The target was cell shape determination protein CcmA from a Gammaproteobacteria bacterium.

Target sequence: MIGRGKKTRTARVDTVIGKTTSITGDLNFDGSLHVEGTIVGNVKSSSDENSTLVLDEDGMIEGEIDVANIIINGTVLGNIHSRGHAELMAKARIKGTVYYNLIEMAVGSEVNGNLVHSQEEQLGSVEYLDTGSNSETKS

Starting minibinder sequence: SEYVFNVRLYAVGEIQEVDFDGEIIRLDEDLKLLSVRLYAEGDTPILELIVRDKDGKKKSIIFEIEPPKKLQ

Predicted structure:
């Protein structure tokens, strides 16, 4: 019955800004930052490729975001630099420029501004997904 | 490689359209758009539409996009 226990990366939440919290000022963080409240200021993480910002649907950030990985389901007023993966969920509302390496946007998301691709020179094998197949190859 | 695109994604009622840099991509009525991905394969920008067909299967529709002629 039990499948093989996959080696899994345990999801961590290092910092949570709750829904009733407002911060004015810049935040620097490592690891995972979850924002359910309001930040007026810049949000930056270390250059760690695993740093992740999660913006909840009620959350709002007004300022510049510089974080490797982002998952946005709330509002951003400002520019975003995401060196890894950017995911805009259905309630994401962004006004500004998003600098991305790979961005996925769910139906319902909105970006009022530019999407600018910025890629480091990691020219490994890159293969398309085969139509009608569920295999994935990424690097 | 840096590319600049103006992209707006709208979900208005049952209309499933992708406005990509002023070009409207309309899906057949029996496809449901779930998400879009933008990335690069080498120097080639890729627009990938993740859809669900009428049989409930997820599929990808892939477009190779001409890079913009200049960056701003």
């Amino acid at each position: 019955m039990i499948g093989r226990g996959k080696k899994t990366r345990t999801a961590r939440v290092d910092t949570v800004i709750g829904k009733t919290t407002s911060i004015t000022g810049d935040l620097n963080f490592d690891g995972s930052l979850h924002v359910e409240g309001t930040i007026v200021g810049n949000v930056k993480s270390s250059s760690d490729e695993n740093s992740t910002l999660v913006l909840d649907e009620d959350g709002m950030i007004e300022g510049e975001i510089d974080v490797a990985n982002i998952i946005i389901n709330g509002t951003v007023l400002g520019n975003i630099h995401s060196r890894g993966h950017a995911e805009l969920m259905a309630k994401a509302r962004i006004k500004g420029t998003v600098y991305y390496n790979l961005i996925e946007m769910a139906v319902g998301s909105e970006v009022n501004g530019n999407l600018v691709h910025s890629q480091e020179e990691q020219l490994g094998s890159v293969e398309y997904l085969d139509t009608g197949s569920n295999s994935e190859t990424k690097s | 490689s840096e590319y600049v695109f103006n992209v707006r994604l709208y979900a208005v009622g049952e209309i499933q359209e992708v406005d990509f840099d002023g070009e409207i991509i309309r899906l057949d009525e029996d496809l449901k758009l779930l998400s879009v991905r933008l990335y690069a394969e080498g120097d080639t920008p890729i627009l990938e539409l993740i859809v669900r067909d009428k049989d409930g299967k997820k599929k990808s529709i892939i477009f190779e996009i001409e890079p913009p002629k200049k960056l701003q």

All structures and outcomes described here were computational predictions, not measurements.

The first mutant changed binder Leu33, which rested against target Val107 from strand 4, to Tyr. With this mutation, the binder was predicted to underperform the starting design, which remained the template. No reliable pose emerged, perhaps because the aromatic ring was too bulky for the space beside Val107.

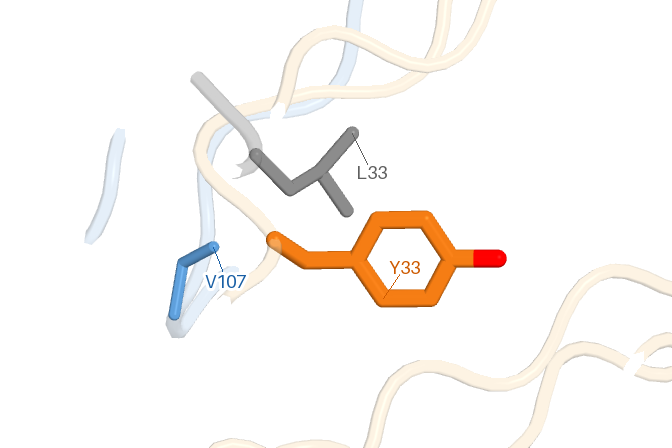
Leu33 to Tyr near target Val107, with the old side chain gray, the new one orange and target residues blue. In every panel, a dashed line is a polar contact in that particular model; only those that persist from model to model count as bonds in the text.

Binder Ile46, in strand 5 and without lasting target contact, became Leu. The model expected binding to be essentially unaltered. The pose shifted, but leucine found no consistent partner either, suggesting that this conservative swap mattered little to the interface.

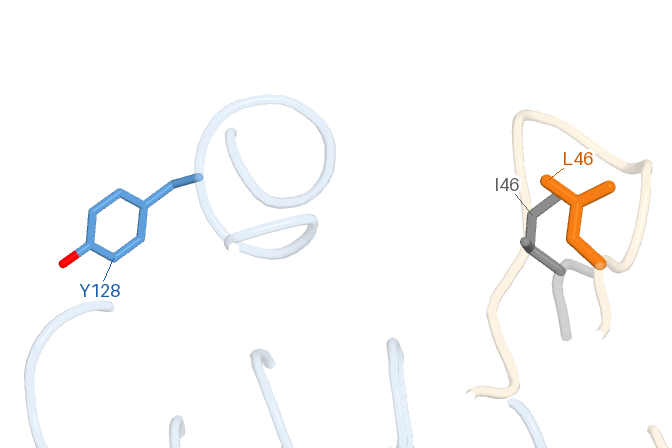
Ile46 to Leu, with target Tyr128.

Binder Leu38 was mutated to Phe. The leucine lay against target Tyr100, Ile103 and Met105 and shared a backbone hydrogen bond with Ile103. The mutant was predicted to bind less strongly. It could not be placed with confidence; the rigid ring may have fitted this hydrophobic patch poorly.

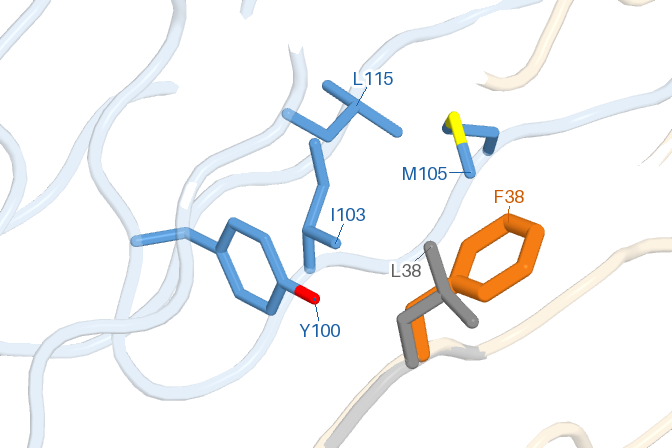
Leu38 to Phe, overlaid on the template's pose, with target Tyr100, Ile103, Met105 and Leu115.

In strand 1, binder Leu9, which touched target Met105, became Pro. In the model, this mutant performed far better than the template and replaced it. The pose shifted, with Pro9 meeting both Met105 and Val107 of the target, while binder Val7 drew back from target Leu115. The compact ring and constrained backbone of proline probably suited the spot where the target strand gave way to a loop.

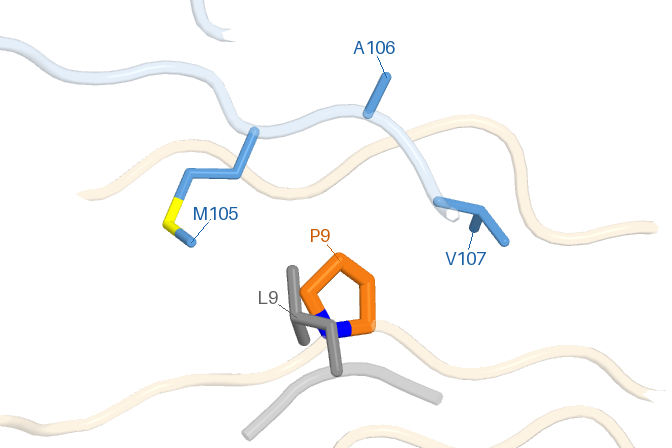
Leu9 to Pro, with the old binder overlaid on the new pose, beside target Met105, Ala106 and Val107.

Binder Ile50, which only grazed target Glu104 from strand 5, was changed to Glu. Carrying this mutation, the binder was expected to fall behind the template. Binder Val7 regained target Leu115, but the new carboxylate sat close to that of Glu104, making charge repulsion the likely cost.

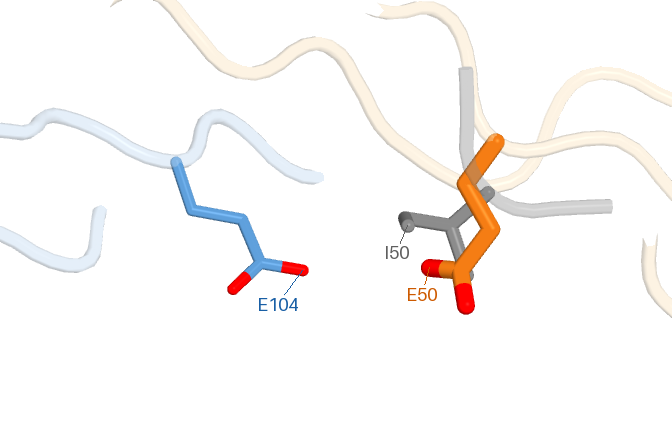
Ile50 to Glu, with target Glu104.

Binder Arg37, which leaned on target Glu104 and formed a salt bridge with it, became Phe. The model expected diminished binding. The ring contacted target Leu102 and Glu104 without the salt bridge. A bulky aromatic group may have been an awkward neighbor for the acidic side chain.

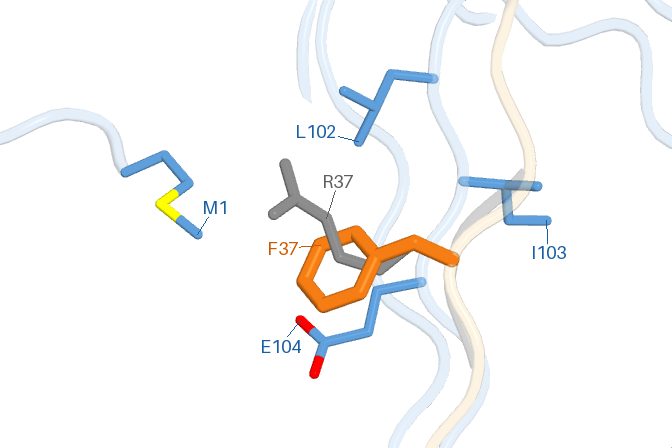
Arg37 to Phe, with target Leu102, Ile103 and Glu104.

Binder Leu33, still against target Val107, was next mutated to Phe. This mutant was predicted to bind far less strongly. Phe33 kept the contact, so the contacts alone did not explain the drop. Together with the tyrosine result, it suggested that the site preferred leucine's shape to an aromatic ring.

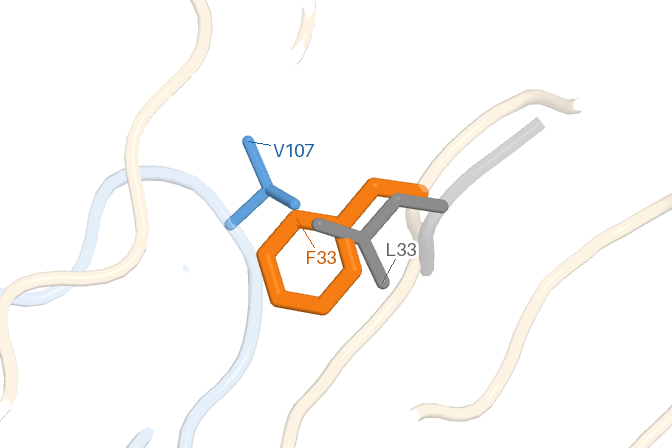
Leu33 to Phe, with target Val107.

Binder Val36, whose backbone hydrogen-bonded to that of target Met105, became Ala. The modelled mutant performed worse than the template. That bond survived, but the hydrogen bond to the backbone of target Leu115 passed from binder Phe5 to Asn6. Alanine, smaller and less inclined to form strands, may have supported strand 4 less well.

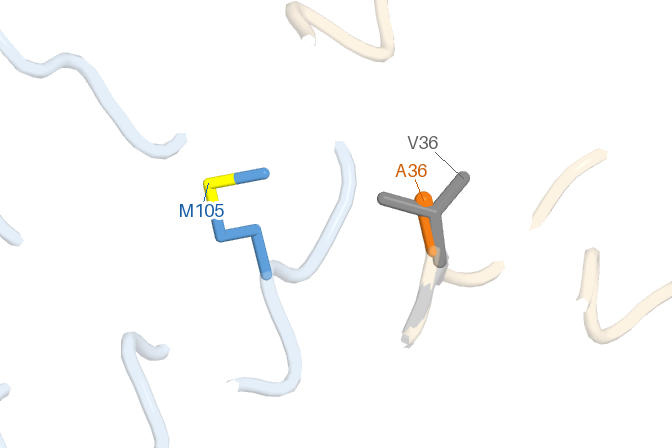
Val36 to Ala, with target Met105.

A double mutant combined binder Ser1 to Leu with Ala11 to Val. The original residues only brushed target His117 and Val107, respectively. With both mutations, the binder was predicted to underperform the template. Leu1 had no lasting contact and Val11 stayed marginal, so the added hydrophobic bulk apparently bought no packing. Neither mutation could be blamed separately.

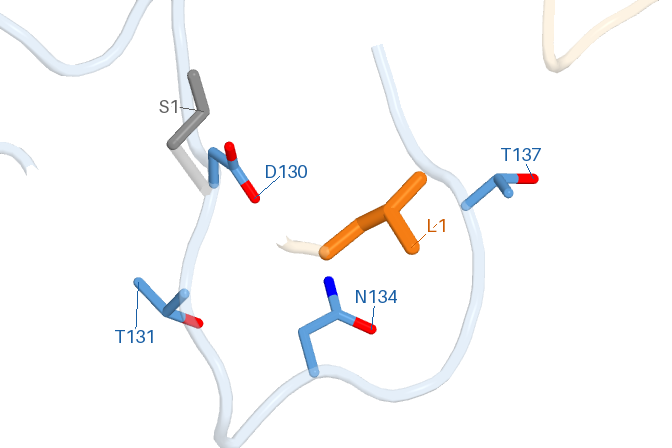
Ser1 to Leu, with the old binder overlaid on the new pose, and target Asp130, Thr131, Asn134 and Thr137.

Binder Phe5 to His was paired with Pro9 to Leu. Phe5 had a backbone hydrogen bond to target Leu115, and Pro9 touched target Met105 and Val107. The model expected weaker binding. His5 kept the backbone bond, while Leu9 reached only Met105; binder Val7 and Ala11 settled against target Leu115 and Val107, respectively. The earlier single mutation at position 9 pointed to the loss of proline, although His5 could have contributed.

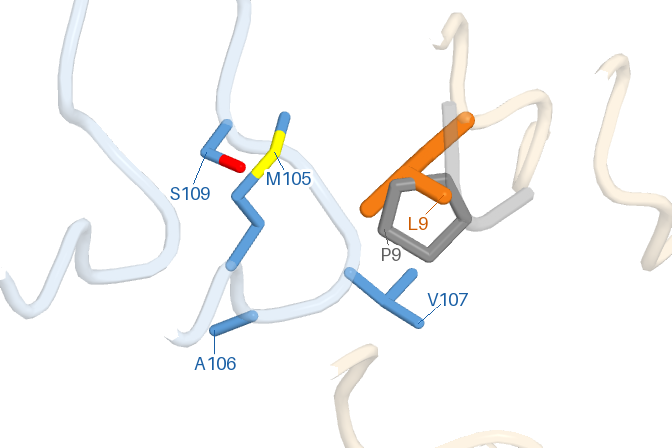
Pro9 to Leu, with target Met105, Ala106, Val107 and Ser109.

Another mutant carried binder Val4 to Trp and Pro9 to Ile. Val4 had lain against target Asn114 and Val116, and Pro9 against target Met105 and Val107. Predicted binding was far weaker. With no dependable pose, the cause stayed open: crowding by tryptophan, loss of the proline's shape, or both.

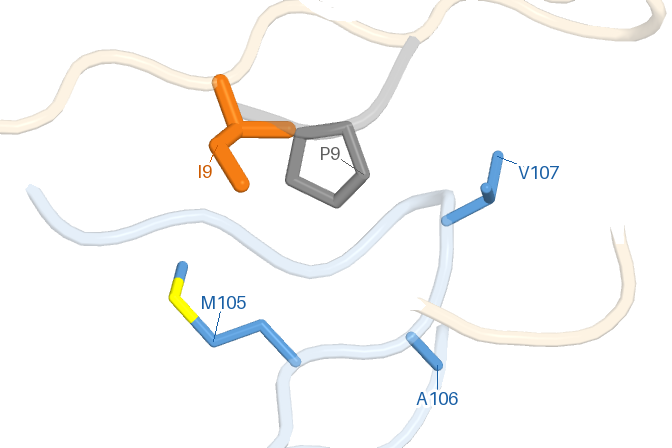
Pro9 to Ile, overlaid on the template's pose, with target Met105, Ala106 and Val107.

Binder Tyr3 to Ile came with Leu38 to Glu. Tyr3 had engaged target His117 through packing and through backbone and side-chain hydrogen bonds, while Leu38 sat against target Tyr100 and Ile103. The computed performance was far worse than the template's. The model found no convincing placement. A charge on a hydrophobic patch was a plausible cause, but its effect could not be separated from losing the ring at position 3.

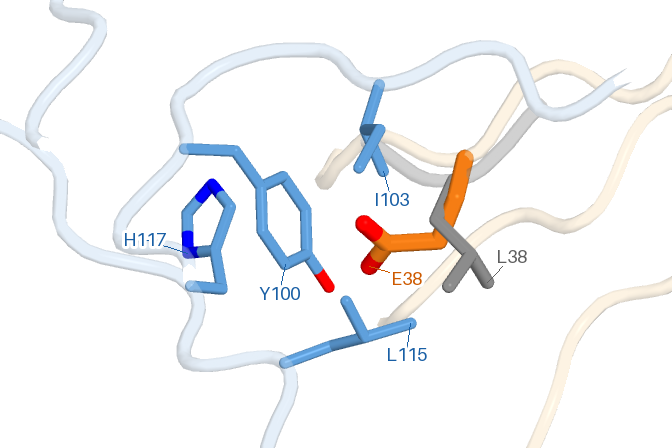
Leu38 to Glu, overlaid on the template's pose, with target Tyr100, Ile103, Leu115 and His117.

Binder Tyr3, the partner of target His117, was then changed on its own to Trp. With this mutation, the binder was predicted to outbind the template, and it became the new one. Trp3 retained the backbone bond and packing with His117 but gave up the side-chain hydrogen bond. The broader indole probably covered the histidine well enough to outweigh that loss.

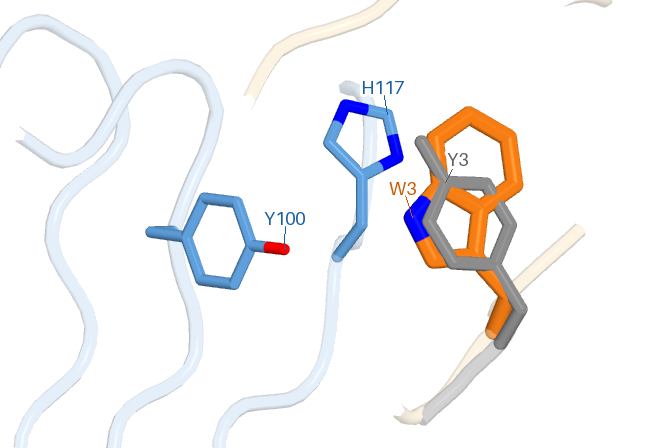
Tyr3 to Trp, with target Tyr100 and His117.

Binder Glu2 to Gly was combined with Leu27 to Ile. Glu2 had rested on target Val116, whereas Leu27, in strand 3, had no regular target partner. The model expected improved binding, and both mutations entered the template. Gly2 formed a backbone hydrogen bond with target His117, and binder Ser1 also gained a hydrogen bond to it. Glycine's flexibility may have let the terminus settle there, though neither mutation was tested alone.

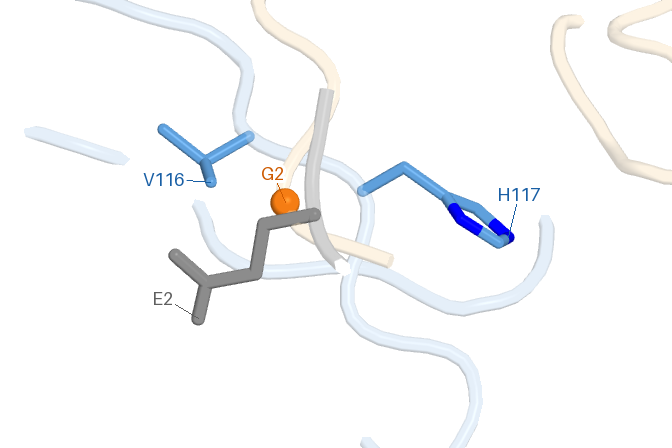
Glu2 to Gly, with the old binder overlaid on the new pose, beside target Val116 and His117.

Binder Thr44 to Val and Gln72 to Asn altered residues in strand 5 and at the C-terminus, neither in sustained contact with the target. The mutant was predicted to bind about as strongly, and the template was kept. Both new residues stayed unengaged. Elsewhere, binder Asn6 and Pro9 hydrogen-bonded to the backbones of target Gly113 and Gly108, and binder Val7 met target Leu115, without evident benefit.

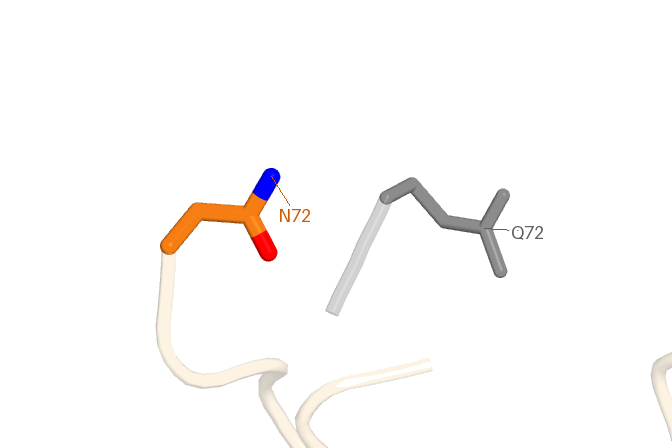
Gln72 to Asn, with the old binder overlaid on the new pose and no target residue near enough to draw.

Binder Val7, in only glancing contact with target Met105 and Leu115, became Ala. In the model, it performed worse than the template. Ala7 remained marginal, binder Arg8 gained hydrogen bonds to the backbones of target Val111 and Gly113, and binder Val36 packed against Met105. Binder Ser1, however, lost its bond to target His117. These mixed changes gave no clear explanation, though valine may have steadied strand 1.

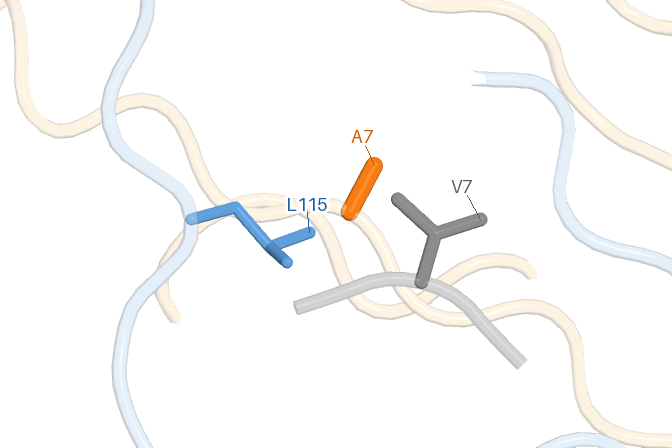
Val7 to Ala, with target Leu115.

Binder Gln72, which had no stable target contact, was mutated to Asn by itself. The binder was expected to track the template closely, and the mutation was not retained. Asn72 was equally unengaged, consistent with a terminus that contributed little.

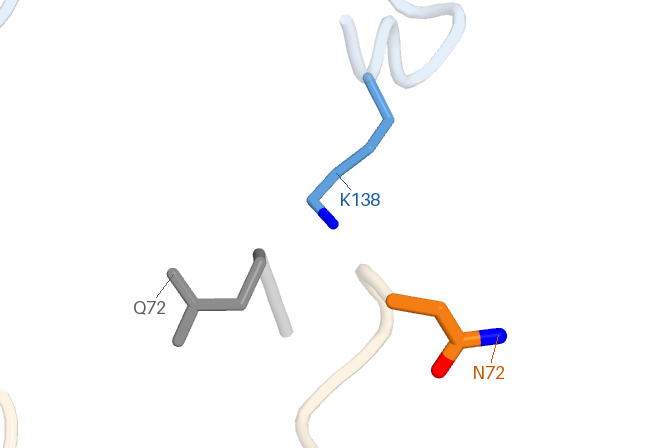
Gln72 to Asn, with the old binder overlaid on the new pose, and target Lys138.

Binder Arg37, now touching target Leu102 as well as its salt-bridge partner Glu104, became Leu. The model expected about the same binding, leaving the template unchanged. Leu37 lay against Glu104 alone, while binder Asn6 and Pro9 gained hydrogen bonds to target Gly113 and Gly108, and binder Val7 reached target Leu115. The salt bridge therefore seemed dispensable here, or was offset by these gains.

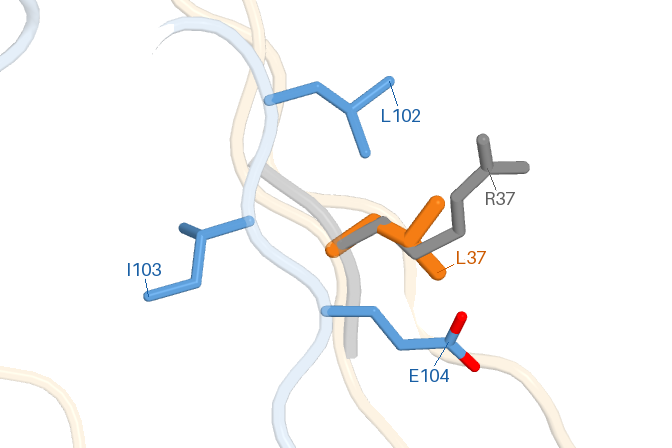
Arg37 to Leu, with target Leu102, Ile103 and Glu104.

The best design carried Glu2 to Gly, Tyr3 to Trp, Leu9 to Pro and Leu27 to Ile. It had a confidently modelled interface and was predicted to bind far better than the starting design.

Final sequence: SGWVFNVRPYAVGEIQEVDFDGEIIRIDEDLKLLSVRLYAEGDTPILELIVRDKDGKKKSIIFEIEPPKKLQ

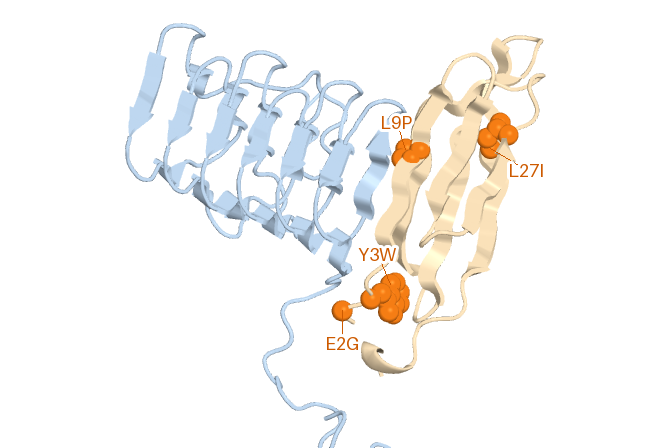
The final complex, with the target pale blue, the binder pale orange and side chains that differ from the start as orange spheres.

Overall, the predictions favored a binder that paired its backbone with two stretches of the target. Binder Leu34, Val36 and Leu38 hydrogen-bonded to target Val107, Met105 and Ile103, while binder Gly2 and Trp3 bonded to target His117, and binder Phe5 to target Leu115. Among binder side chains, they favored proline at position 9 against target Met105 and Val107, tryptophan at 3 against target His117, and leucines at 33 and 38 on the hydrophobic patches. Valine was preferred to alanine at 7 and 36. Glycine at 2 looked helpful, though it was seen only alongside Ile27, and position 37 accepted arginine or leucine. The predictions disfavored aromatic rings at binder positions 33, 37 and 38, an acidic residue at 50 beside target Glu104, and probably an acidic one at 38.